The target is the flagellar protein FlhE of Yersinia enterocolitica.

Target sequence: SGSWVADDIGITQSVRGVAISAKPLQSPVALAQDNARIVSISWRYQLMSAAPDGLQVKLCTPTRCMPLEGGSGLSRGLAGEAAATQLTFIYFIAGKGRVNPPLQVINHQVIVNYR

Starting nanobody, numbered sequentially along the chain: QVQLQESGGGLVQPGSSLRLSCAASGFTFSSYMMHWVRQAPGKGPEWVSIISSKGGRGNYATSVKGRFSISRDNPSKTLYLQMNSLRPEDSAVYYCARDRLFLTGPIPPIDSLDYRGQGTQVTVSS

All structures and changes in binding described here come from computation, not experiment.

The first candidate carries S53Y, D99Y, L101E and L103W, and computed binding goes down sharply. In the starting nanobody, S53 hydrogen-bonds to target D7, D99 forms a salt bridge with target R44, and L103 rests against that arginine. The mutant cannot be placed reliably, so its contacts are unknown, but replacing two small polar partners with aromatic rings is a plausible cause. The starting design remains the template.

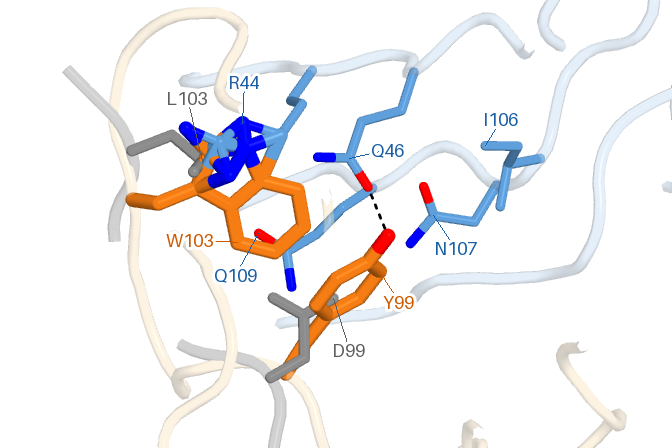
L103W and D99Y near target R44, Q46 and Q109, with old side chains gray, new ones orange and target residues blue. Only one of the repeated predictions is pictured each time, with dashes for its possible hydrogen bonds; only those that persist from model to model count as bonds in the text.

F102E with P109F is predicted to destabilize the complex greatly. In CDR3, F102 lies against target I111, whereas glutamate, a poor partner for a hydrophobic side chain, only grazes it. F109 retains target I106 and adds Q46, but binder N59 loses its packing on target I9 and I106. Either mutation could be responsible, and neither is kept.

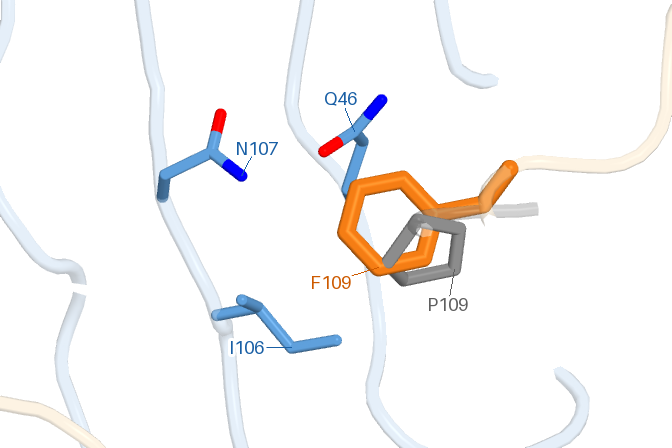
P109F beside target Q46, I106 and N107.

With G55R and P106N, computed binding goes up slightly. G55 in CDR2 has no steady partner, but arginine reaches target D8 for a salt bridge and hydrogen-bonds to the backbone of target P24. Binder R57 now pairs with D8 too. In CDR3, N106 replaces a glancing contact with a hydrogen bond to the backbone of target G71. Both mutations may contribute, and this candidate becomes the template.

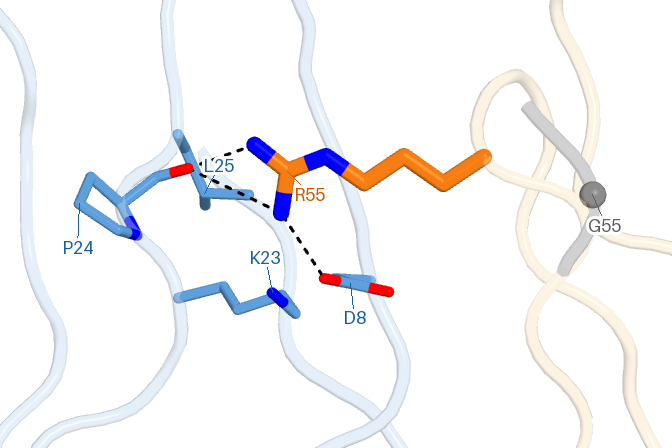
G55R beside target D8, K23 and P24.

The combination R55G, L103I, T104S and I107R is predicted to be harmless but offers no gain, so the template stands. I103 covers target R44 as leucine does, and position 107 bonds to target Q46 through its backbone, which arginine can also supply. The R55 contacts disappear, suggesting that they are dispensable here, perhaps because binder R57 still pairs with target D8.

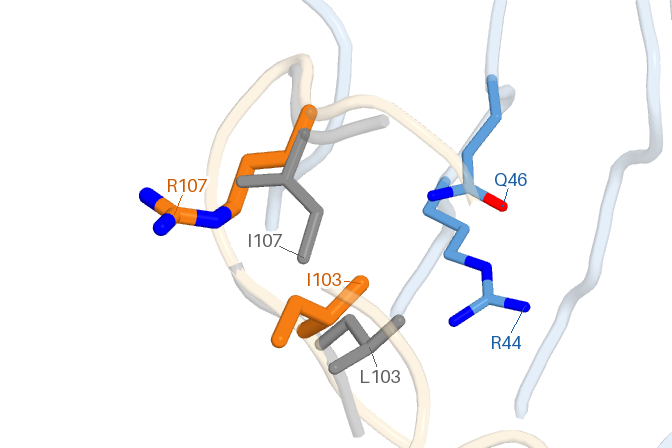
L103I and I107R near target R44 and Q46.

R55N together with N106G is predicted to be harmful and is not adopted. N55 reduces the salt bridge with target D8 to a neutral hydrogen bond and no longer reaches target P24. G106 trades the bond to target G71 for a backbone bond with Y45. Binder W47 and S52 also lose their packing on target M48 and D8, respectively, so the cost may be spread across the interface.

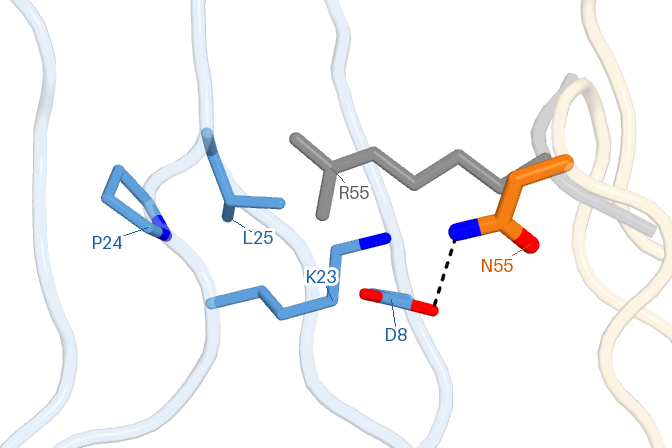
R55N near target D8, K23 and P24.

The next candidate introduces R100W and P109Y, and computed binding goes down. The backbone bond at binder position 100 moves from target R44 to Q109. Y109 keeps target I106, adds packing on Q46 and hydrogen-bonds to N107. However, binder G105 and I107 lose backbone bonds to target S72 and Q46, suggesting that the rings displace CDR3. The template is unchanged.

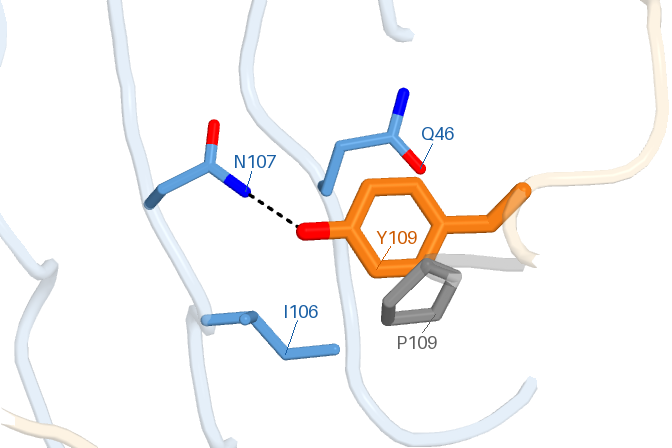
P109Y among target Q46, I106 and N107.

S31L, K54I, F102L and L103P are together predicted to stabilize the complex, and all enter the template. L31 in CDR1 begins to brush target D7, while I54 meets target P28 as lysine does. L102 and P103 give up packing on target I111 and R44 for only light contacts around R44. Proline may stiffen CDR3 usefully, but the contacts do not explain the gain.

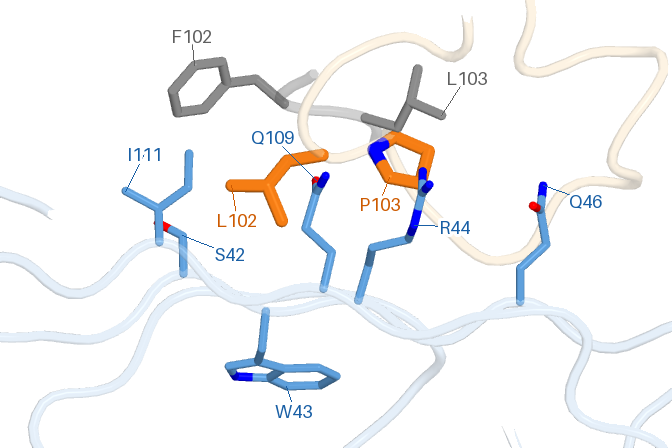
L103P and F102L near target S42, R44 and I111.

For M33H, S53H, R55W and S112H, computed binding goes down steeply. H33 hydrogen-bonds to target D7 and Q109 but sacrifices methionine's packing. H53 and H112 lose the serines' bonds to target D7 and Q46, and W55 cannot form the salt bridge with target D8. The nanobody shifts on the target, possibly because rings fit poorly where serines sat. None of these mutations is retained.

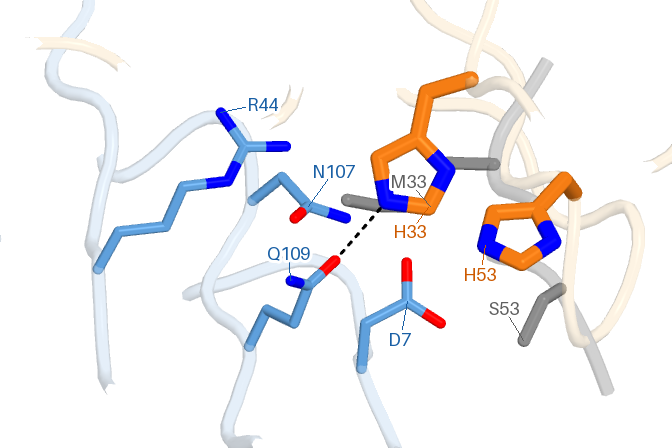
M33H and S53H near target D7, N107 and Q109.

Pairing R55G with L101P is predicted to be very harmful, leaving the template in place. G55 abandons target D8, K23 and P24, while position 101 touches the target only lightly with either side chain. Because R55G was tolerated in an earlier combination, suspicion falls on proline, which may distort the CDR3 backbone at this position.

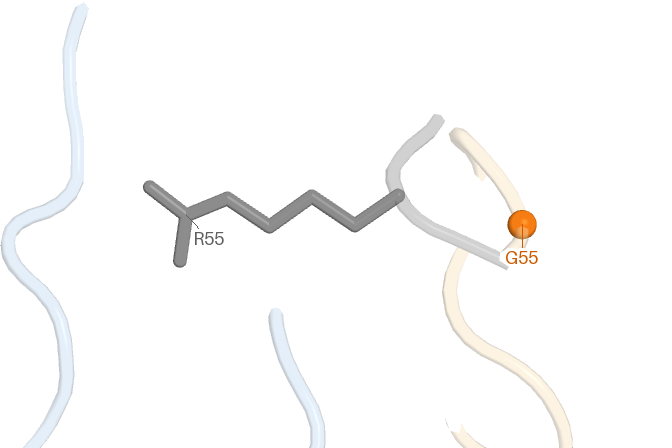
R55G, with the old binder laid onto the new pose and no target residue close enough to draw.

P103A and I107E leave computed binding essentially unchanged and are not carried forward. Like proline, A103 skims target R44 and S72. E107 preserves the backbone bond to target Q46, as arginine did, so this position appears to accept either charge.

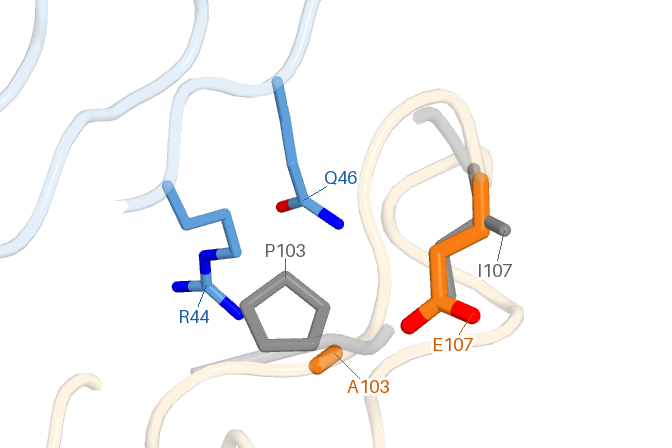
P103A and I107E near target R44 and Q46.

The CDR3 mutations P108N and I110L are predicted to be helpful and join the template. The backbone bond to target Q46 passes from binder I107 to N108, which, unlike proline, has a backbone NH to donate. Position 110 has no lasting target contact before or after. A better-seated loop is a reasonable inference, although neither mutation is tested alone.

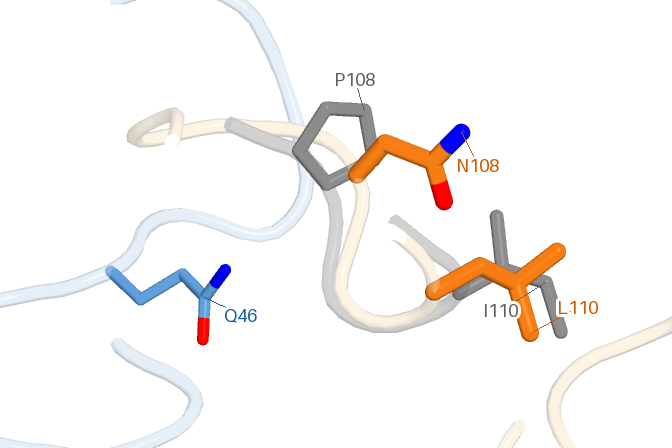
P108N and I110L with target Q46.

A candidate bearing S52V, R55I, L102E and N108Y is predicted to destabilize the complex severely and is set aside. In the current template, L102 nestles against target S42, W43, R44, Q109 and I111, with backbone bonds to R44 and Q109. E102 loses all of this, echoing the earlier glutamate here, and I55 loses the arginine's contacts. Added packing by V52 on target D7 and I9, and by Y108 on target S49, apparently cannot compensate.

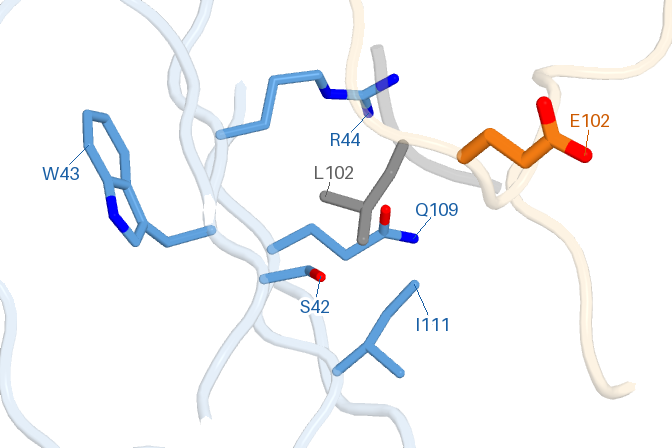
L102E near target S42, W43, R44, Q109 and I111.

With T104S and I107G, computed binding holds about level, and the template stays. S104 scarcely reaches target S72, while G107 gives up isoleucine's packing on target S49. Neither side chain seems to contribute much.

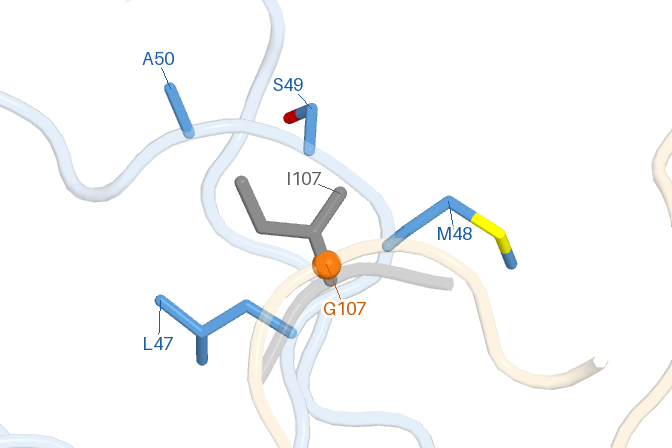
I107G beside target L47, M48, S49 and A50.

Introducing R55E and P103D sends computed binding far down. E55 gains a salt bridge with target K23 but puts negative charge beside target D8, where repulsion is likely. D103 loses proline's packing on target S72 without forming a salt bridge to R44, and binder N108 loses its bond to target Q46. Both mutations are discarded.

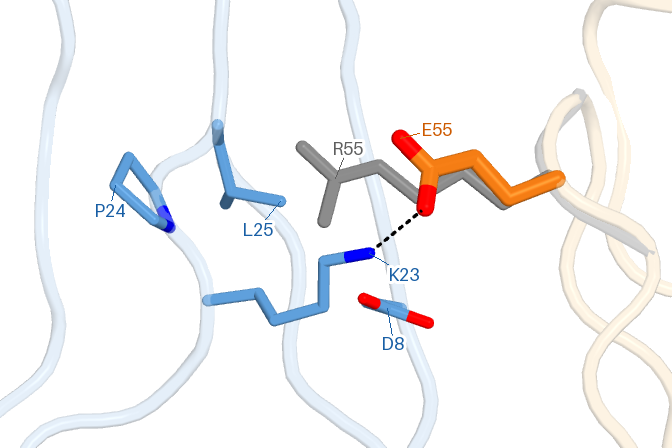
R55E near target D8, K23 and P24.

G58A, L102F, I107R and S112D are predicted to be strongly harmful as a set and are not kept. F102 retains only target I111 from leucine's broad footprint. D112 gains a salt bridge with target R44 and a hydrogen bond to Q46, but binder N108 loses its own bond to Q46. A58 stays marginal, and R107 was tolerated earlier, so positions 102 and 112 are the likelier causes.

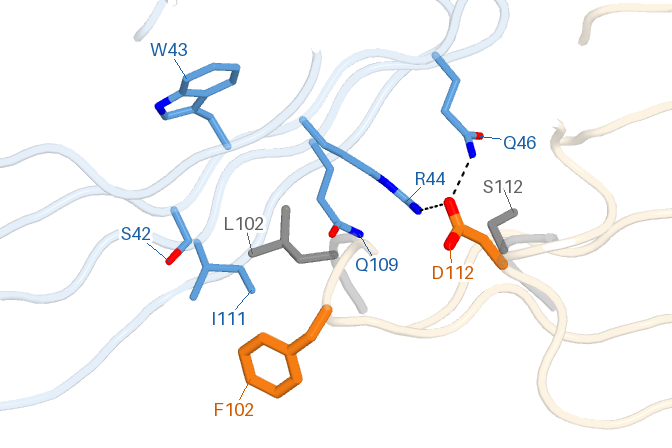
L102F and S112D near target R44, Q46, Q109 and I111.

The best design carries S31L, K54I, G55R, F102L, L103P, P106N, P108N and I110L. Its computed binding is far above that of the starting nanobody, and its interface is predicted with confidence.

Final sequence: QVQLQESGGGLVQPGSSLRLSCAASGFTFSLYMMHWVRQAPGKGPEWVSIISSIRGRGNYATSVKGRFSISRDNPSKTLYLQMNSLRPEDSAVYYCARDRLLPTGNINPLDSLDYRGQGTQVTVSS

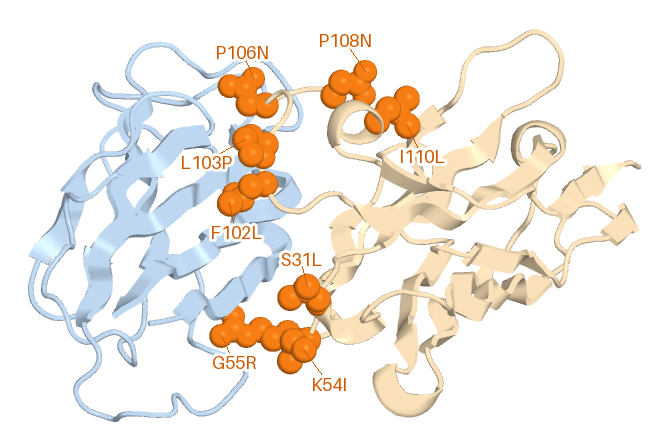
The final complex, with the target pale blue, the binder pale orange and side chains that differ from the start as orange spheres.

The predictions favor a CDR2 that complements the target's acidic pair: a small hydrogen-bonding serine at 53 for D7, and arginines at 55 and 57 for D8, although R55 is dispensable in one combination. Binder M33 supplies flexible packing across target D7, N107 and Q109. Binder W47 and P109 provide nonpolar cover for target I106, whose backbone bonds to binder N59.

In CDR3, the favored arrangement has an acidic D99 opposite target R44, an aliphatic L102 on the patch formed by target S42, W43, R44, Q109 and I111, and a backbone that bonds to target Q46 and L47 through positions 105, 106 and 108. Side chains at 104 and 107 appear to matter less.

Because mutations always come in groups, individual liabilities are inferred. The predictions disfavor glutamate at 55 or 102, proline at 101, and aromatic rings at 53, 99 or 109, and they repeatedly disfavor new side-chain contacts that come at the expense of CDR3 backbone bonds.